Side-chain swaps in a nanobody against a nitrite reductase small subunit

The target is the small subunit of assimilatory nitrite reductase [NAD(P)H] from Planctomycetota.

Target sequence: MAEFENVGKVDDFDLNVGRAVPVDGRMVAVFRTDEGWYAIDDLCPHMGASLAEGHVEDATVTCPWHAWRFCIKDGTWEDNPRTKVDAFEVKVEGDDVWVREKTDPASE

Starting nanobody, numbered sequentially along the chain: QVQLVESGGGLVQAGGSLRLSCAASGFTTEESNMGWYRQAPGKQRELVAYIDSGGYSRYADFVEGRFTISRGNAKNTVYLQMNSLSVEDTAVYYCATVVLTTYYIFRAYWGQGTQVTVSS

In silico complex, binder last:
């Protein structure tokens, strides 16, 4: 488990719009939703498009280039759920948003 | 382990050229999709150019024909040739790839970046 990194203020994030932020050498798409805050690896595995720029609906982000779909909560690739993009832990303390890597296999 | 190291950045006058290199280890570049991205101060990181395993390349609109992405597979290296540079091209340039791990997780790997500064 890595340390939490401050990625900005709550007001920097629009509801149901992804925002790509750097975390410990990686780029992470952070999503603010009515249900909570979620984060996944920003690069779509197909052609490297930013998932933060994708359309969010029903806790699913659609890659803007070739419409691959991923669950924003856990990174699951919707068309092949055995496979996923990496997911990150998000917490909000006051008006600060913090993100860190998950590396625990038991989180599966 | 996957590792990416960028080089070739520096200071150049507007209208000049630079060639960036991305040295890869832990995978072969001929079997993977590779991209160049950039981030200027206060801006979001953005795709510059991308090359797939079959050699097909794609460029952001702002490139306007000035940059070329290519592979040097024998050297395990991907290049970005940047011509006709302008001050708007000033940024840290990163290479990146996405690798499928043995745990069936796609994971993006990024280099540390190389600074390109274009003076007027």
């Amino acid at each position: 488990m890595a340390e939490f990194e401050n990625v900005g203020k709550v007001d920097d994030f629009d509801l149901n719009v992804g925002r790509a932020v750097p975390v410990d050498g990686r780029m992470v798409a952070v999503f603010r939703t009515d249900e909570g805050w979620y984060a996944i690896d920003d690069l779509c595995p197909h052609m490297g498009a930013s998932l933060a720029e994708g359309h969010v609906e029903d806790a699913t982000v659609t890659c803007p280039w070739h419409a691959w779909r991923f669950c924003i909560k856990d990174g699951t690739w919707e068309d092949n759920p055995r496979t996923k993009v990496d997911a990150f832990e998000v917490k909000v303390e006051g008006d600060d948003v913090w993100v860190r890597e998950k590396t625990d296999p038991a989180s599966e | 382990q996957v590792q990416l190291v960028e080089s070739g950045g520096g200071l150049v006058q507007a209208g000049g050229s630079l060639r960036l290199s991305c040295a890869a280890s832990g995978f072969t570049t001929e079997e993977s999709n590779m991209g160049w991205y950039r981030q200027a101060p206060g801006k979001q990181r953005e795709l510059v150019a991308y090359i797939d395993s079959g050699g097909y390349s794609r460029y952001a609109d702002f490139v306007e024909g000035r940059f070329t992405i290519s592979r040097g597979n024998a050297k395990n290296t991907v290049y970005l040739q940047m011509n006709s540079l302008s001050v708007e091209d000033t940024a840290v340039y990163y290479c990146a790839t996405v690798v499928l791990t043995t745990y069936y997780i796609f994971r993006a790997y990024w280099g540390q970046g190389t600074q390109v500064t274009v003076s007027s």

Every structure and every effect on binding described here is a computational estimate, not a measurement.

The first variant is Ala108→Gln in the binder's CDR3, where alanine rests against the target's Leu43 and hydrogen-bonds through its backbone to Asp41. Predicted affinity goes down, so the starting design remains the reference, the best design so far. Glutamine reaches target Arg26, Met27 and Asp41, but binder Phe106 loses its backbone hydrogen bond to target Asp86. Accommodating the longer side chain probably displaces the loop.

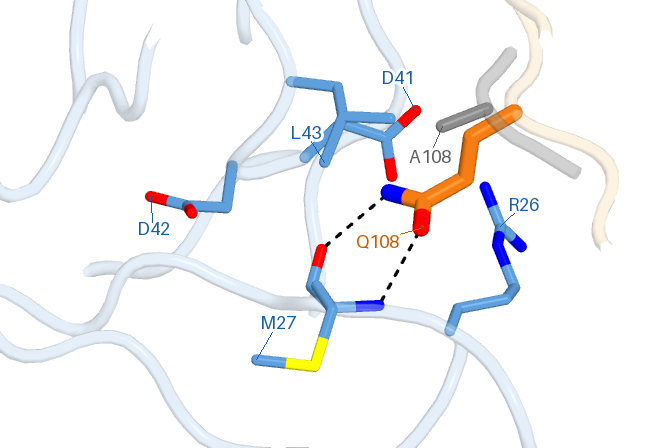
Ala108→Gln, with the old side chain gray, the new one orange, and target residues including Arg26, Met27 and Asp41 blue. Each close-up shows one of several predicted models, with close polar atoms joined by dashes; some don't hold up in repeat predictions, and the text doesn't count them.

Arg107→Lys changes a CDR3 residue that forms a salt bridge with target Asp86 while lying against the similarly charged Arg26. Predicted binding is enhanced, and this variant becomes the reference. Lysine touches Asp86, without a salt bridge in this model, and stays near Arg26 but no longer presses against it. Its smaller charged group may ease the repulsion.

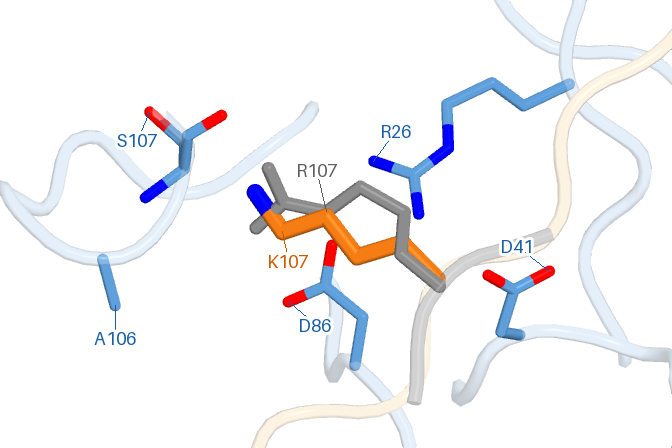
Arg107→Lys beside target Arg26, Asp41 and Asp86.

Thr97→Met alters a CDR3 position with no lasting contact with the target. The modeled complex suggests tighter binding, and the swap is carried forward. Methionine also stays off the target, but binder Ala108 and Tyr109 now engage target Arg26, through a backbone hydrogen bond and packing respectively, while binder Phe106 leaves target Trp77. The benefit seems indirect, perhaps a change in how the loop sits.

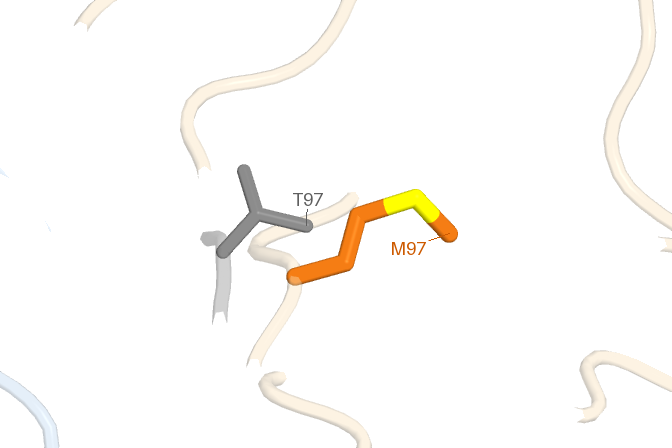
Thr97→Met, with no target residue near enough to draw.

Gly54→Asp adds a charge in CDR2, where glycine makes no consistent target contact. The computed outcome is a wash, and glycine stays. Aspartate finds no partner either, which probably explains the indifference.

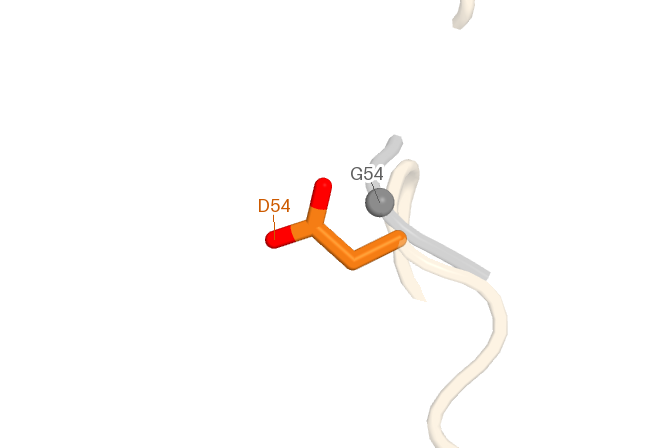
Gly54→Asp, with no target residue within drawing range.

In Tyr104→Asp, the CDR3 tyrosine being replaced touches target Thr83 and pairs backbone to backbone with Lys84. Predicted binding is essentially unaffected, and the reference stands. The backbone bond survives, although the Thr83 contact goes, as does that between binder Val98 and target Leu43. The main chain appears to matter more here than the ring.

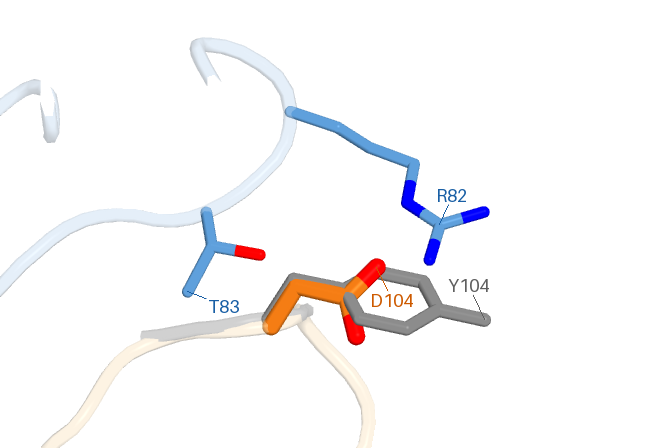
Tyr104→Asp near target Arg82 and Thr83.

Ala108→Arg replaces the methyl group beside target Leu43, at a position whose backbone now bonds to target Arg26 and Asp41. Predicted affinity falls sharply, and alanine is kept. The variant cannot be placed reliably on the target, so its contacts are unknown. Arginine is probably too large, and its charge would be unwelcome near Arg26.

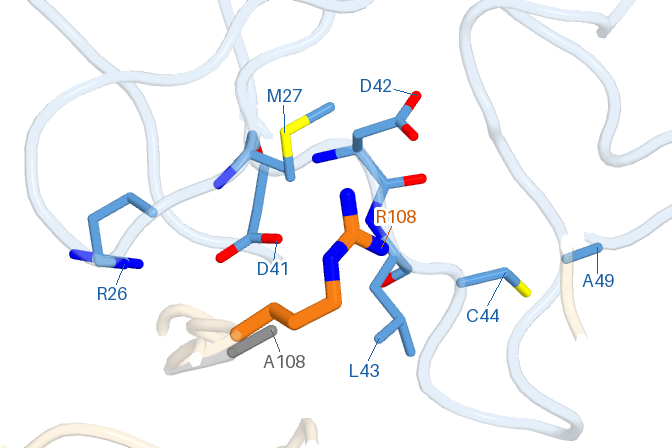
Ala108→Arg laid onto the reference pose, among target residues including Arg26, Asp41 and Leu43.

Tyr50→Leu removes a CDR2 ring that lies over target Met47 and Gly48. No net effect on binding is predicted, and tyrosine stays. Leucine retains only Met47. In the binder's framework, Tyr37 lets go of target Leu43 and Gly48, while Arg45 trades target Met27 for a salt bridge to Asp42, which may offset the losses.

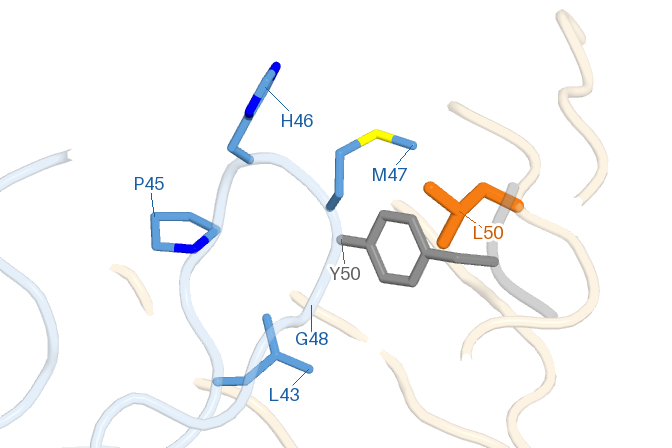
Tyr50→Leu with target residues including Met47 and Gly48.

Lys107→Asn neutralizes a side chain that, in the current reference, forms salt bridges with the target's Asp86 and Asp104. The model suggests much looser binding, so lysine is retained. Asparagine only grazes target Arg26, Asp41 and Asp86. This acidic patch apparently calls for reach and positive charge, which both lysine and arginine supply.

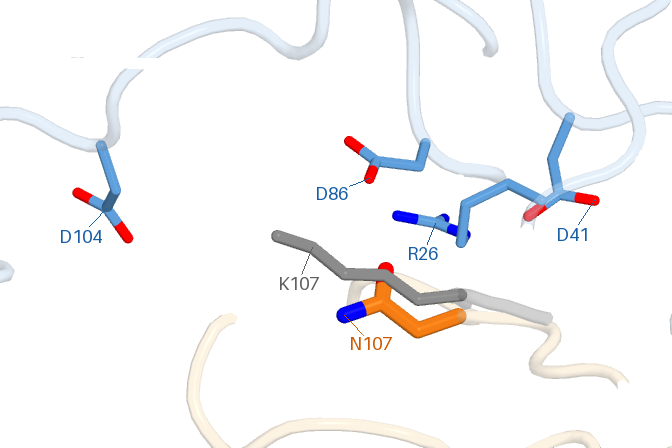
Lys107→Asn amid target Arg26, Asp41, Asp86 and Asp104.

Tyr103→Phe takes the hydroxyl off a CDR3 ring resting on target Pro105 and Ala106. Predicted binding comes out level with the reference, which is kept. Phenylalanine holds those contacts and adds target Ser107, and binder Phe106 regains target Trp77. The hydroxyl looks dispensable, and the added contacts bring no evident benefit.

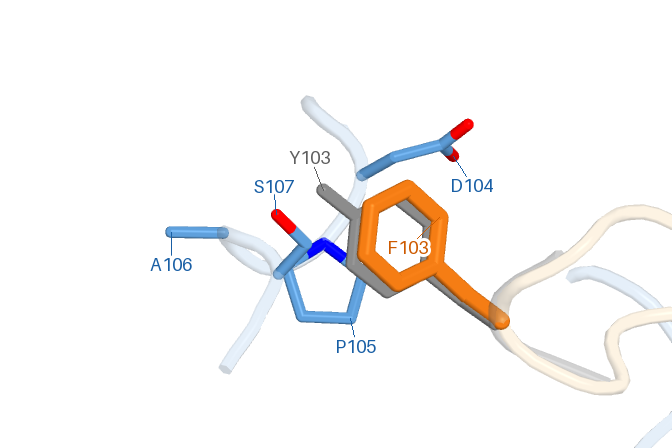
Tyr103→Phe alongside target Pro105, Ala106 and Ser107.

Val98→Trp enlarges a CDR3 residue nestled against target Leu43 and Pro45. Computed binding is diminished, and valine stays. Tryptophan keeps these neighbors and even hydrogen-bonds to the Pro45 backbone, so the contacts do not explain the loss. Crowding is one possibility.

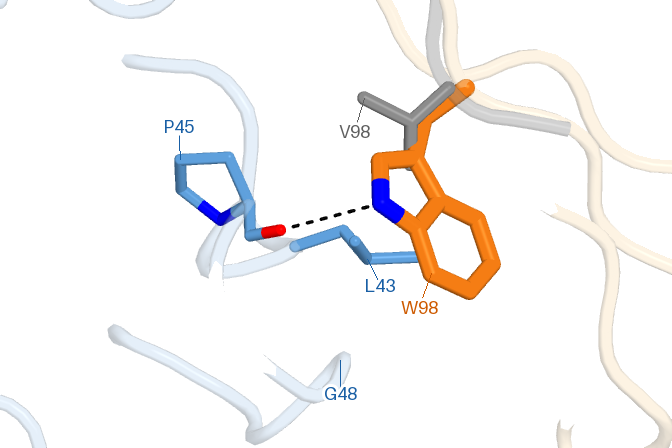
Val98→Trp next to target Leu43, Pro45 and Gly48.

Ala108→Leu puts a larger hydrophobic group where alanine meets target Leu43 and bonds to Arg26 and Asp41. Expected affinity drops steeply, and the swap is discarded. No dependable binding geometry emerges. Since leucine is uncharged and should suit Leu43 chemically, size is the likelier problem.

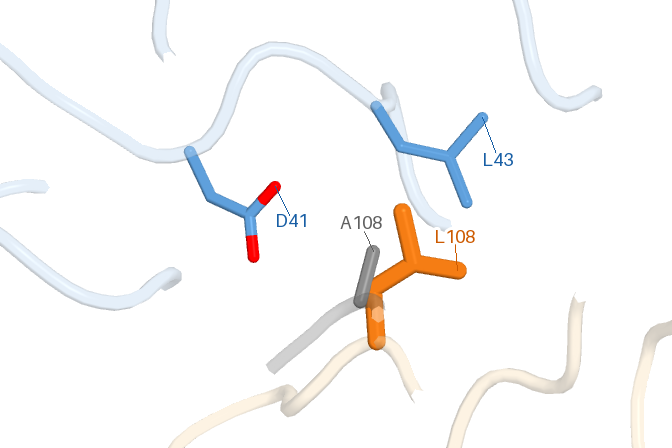
Ala108→Leu with target Asp41 and Leu43.

Asn33→Gly removes a CDR1 side chain that hydrogen-bonds to the backbone of target Pro45 in the reference. A predicted improvement in binding follows, and this becomes the reference, with Lys107 and Met97 retained. Glycine has no persistent target contact, but binder Asp52 now settles against target Met47. The extra room or flexibility may let neighboring loops fit better, outweighing the lost bond.

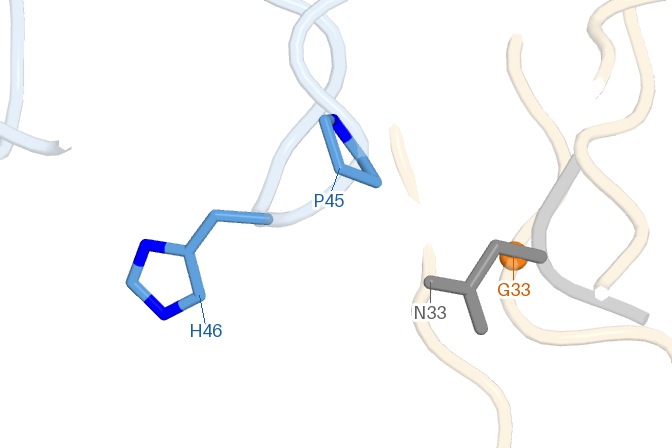
Asn33→Gly near target Pro45 and His46.

Asp52→Asn removes the charge from that CDR2 residue touching target Met47. The modeled complex suggests little change in binding, so aspartate stays. Asparagine still meets Met47, although binder Tyr56 and Arg58 lose touch with it. The charge seems unimportant for this contact.

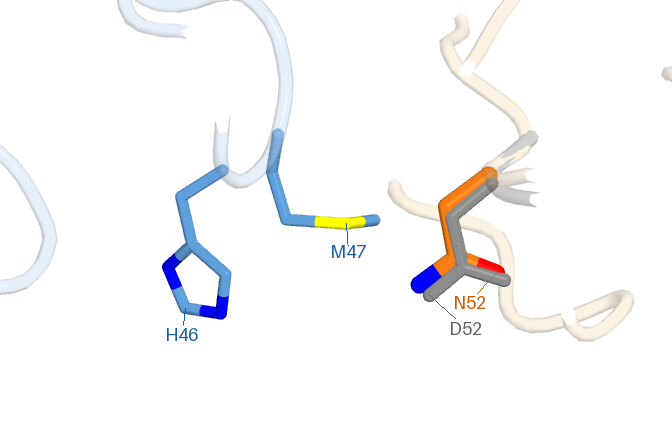
Asp52→Asn beside target His46 and Met47.

Tyr56→Leu replaces a CDR2 ring that also leans on target Met47. Against the reference, the prediction is neither gain nor loss, and tyrosine remains. Leucine hardly reaches Met47, suggesting that this contact is expendable, perhaps because other binder residues surround the methionine.

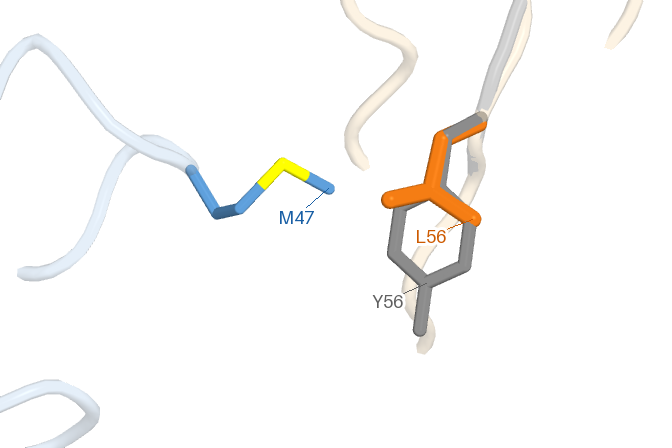
Tyr56→Leu with target Met47.

Tyr103→Val exchanges the ring on target Pro105 and Ala106 for a short, branched side chain. Modeled binding is about the same, and the swap is not adopted. Valine touches target Ser107 instead. Taken with the phenylalanine variant, this suggests an undemanding position.

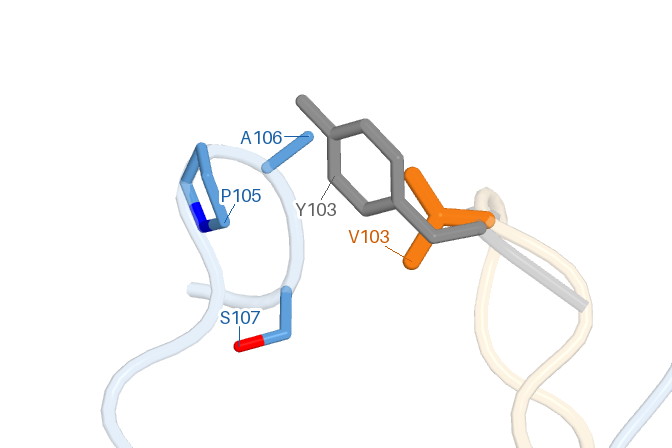
Tyr103→Val near target Pro105, Ala106 and Ser107.

Asp52→Gln lengthens and neutralizes the side chain against target Met47. Predicted affinity holds steady, and the reference is unchanged. Glutamine keeps Met47 and adds a hydrogen bond to the backbone of target His46. That bond may merely replace one with water.

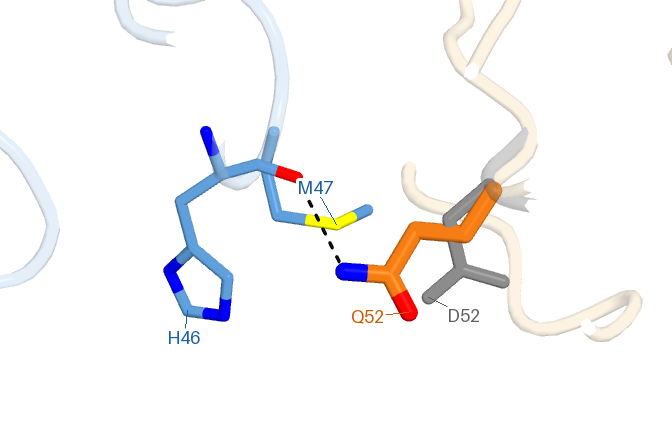
Asp52→Gln next to target His46 and Met47.

Ala108→Met brings a flexible, unbranched side chain to the site where alanine adjoins target Arg26, Asp41 and Leu43. Predicted binding is severely impaired, and alanine stays. The model yields no trustworthy arrangement of the complex. Flexibility apparently cannot make up for the added volume.

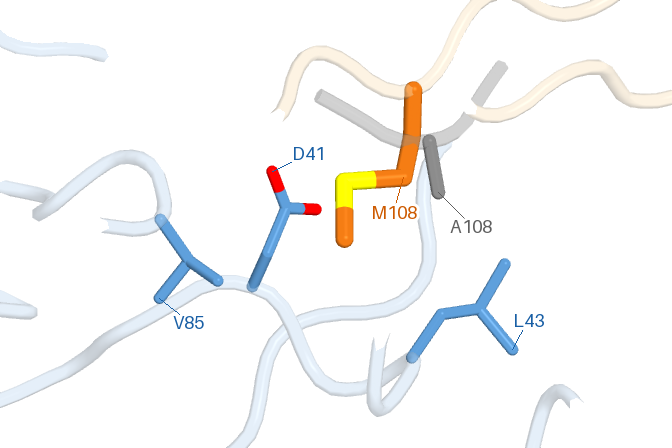
Ala108→Met with target Asp41, Leu43 and Val85.

Ile105→Arg puts a charge into CDR3 where isoleucine lies across target Lys84 and Asp86. The model points to far weaker binding, so isoleucine is kept. Arginine touches only Lys84, and binder Arg58 and Tyr104 lose target Met47 and Thr83 respectively. Poorer fit is the likely cause, possibly compounded by repulsion from Lys84.

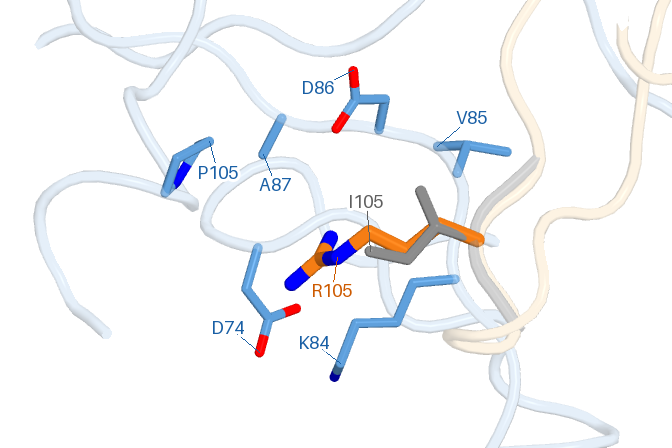
Ile105→Arg among target residues including Lys84, Val85 and Asp86.

Ile105→Trp places a broad aromatic ring at the same site over target Lys84 and Asp86. The computed outcome is a large loss, and the reference stands. Tryptophan contacts target Lys84 and Val85, while binder Phe106 loses its backbone bond to target Asp86 and binder Tyr103 leaves target Ala106. Both replacements suggest a need for isoleucine's compact, β-branched shape, which suits an extended backbone.

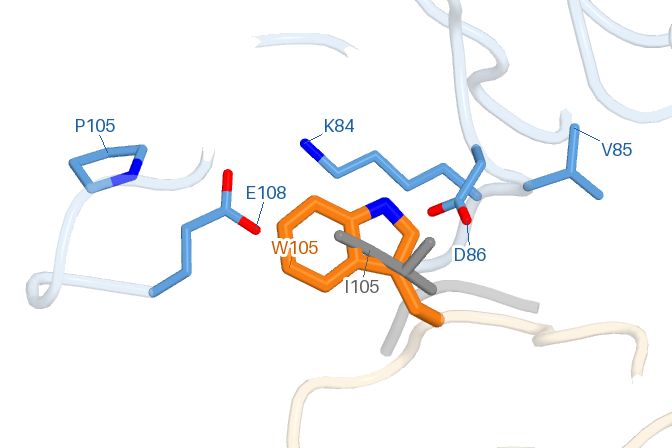
Ile105→Trp with target residues including Lys84, Val85 and Asp86.

The best design overall combines Arg107→Lys, Thr97→Met and Asn33→Gly, and is predicted to bind far better than the start.

Final sequence: QVQLVESGGGLVQAGGSLRLSCAASGFTTEESGMGWYRQAPGKQRELVAYIDSGGYSRYADFVEGRFTISRGNAKNTVYLQMNSLSVEDTAVYYCAMVVLTTYYIFKAYWGQGTQVTVSS

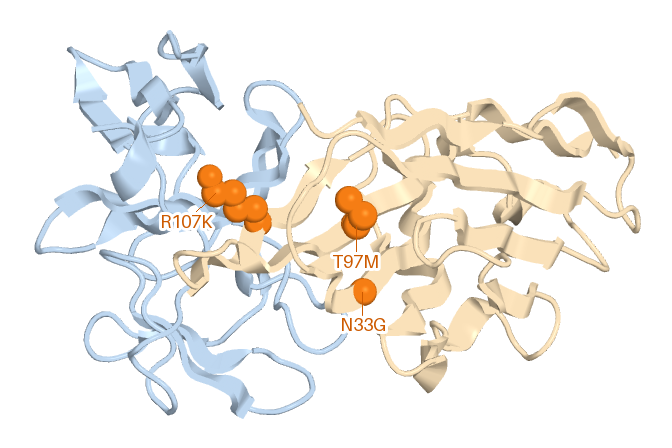
The whole final complex, with the target pale blue, the binder pale orange and the side chains that differ from the start as orange spheres.

Against this target, the predictions favor a CDR3 that runs closely along the target's backbone, with binder residues 104 and 106 hydrogen-bonding to the stretch from Lys84 to Asp86. The binder's Phe106 sits among target Pro45, Trp77, Thr83 and Val85, and framework Tyr37, Arg45, Leu47 and Trp110 cover target Met27, Leu43 and Trp65, though none of these binder residues was varied. The clearest preferences are compact isoleucine at 105, a positive charge at 107, with lysine ahead of arginine, and little alanine at 108. Valine is favored over tryptophan at 98, while methionine at 97 and glycine at 33 appear to help indirectly.

Binder positions 50, 52, 54, 56, 103 and 104 tolerate the swaps tried without gaining from them. The predictions argue against adding bulk at 98, 105 or 108, against a short neutral residue at 107, and against new side-chain contacts that come at the expense of the loop's backbone pairing.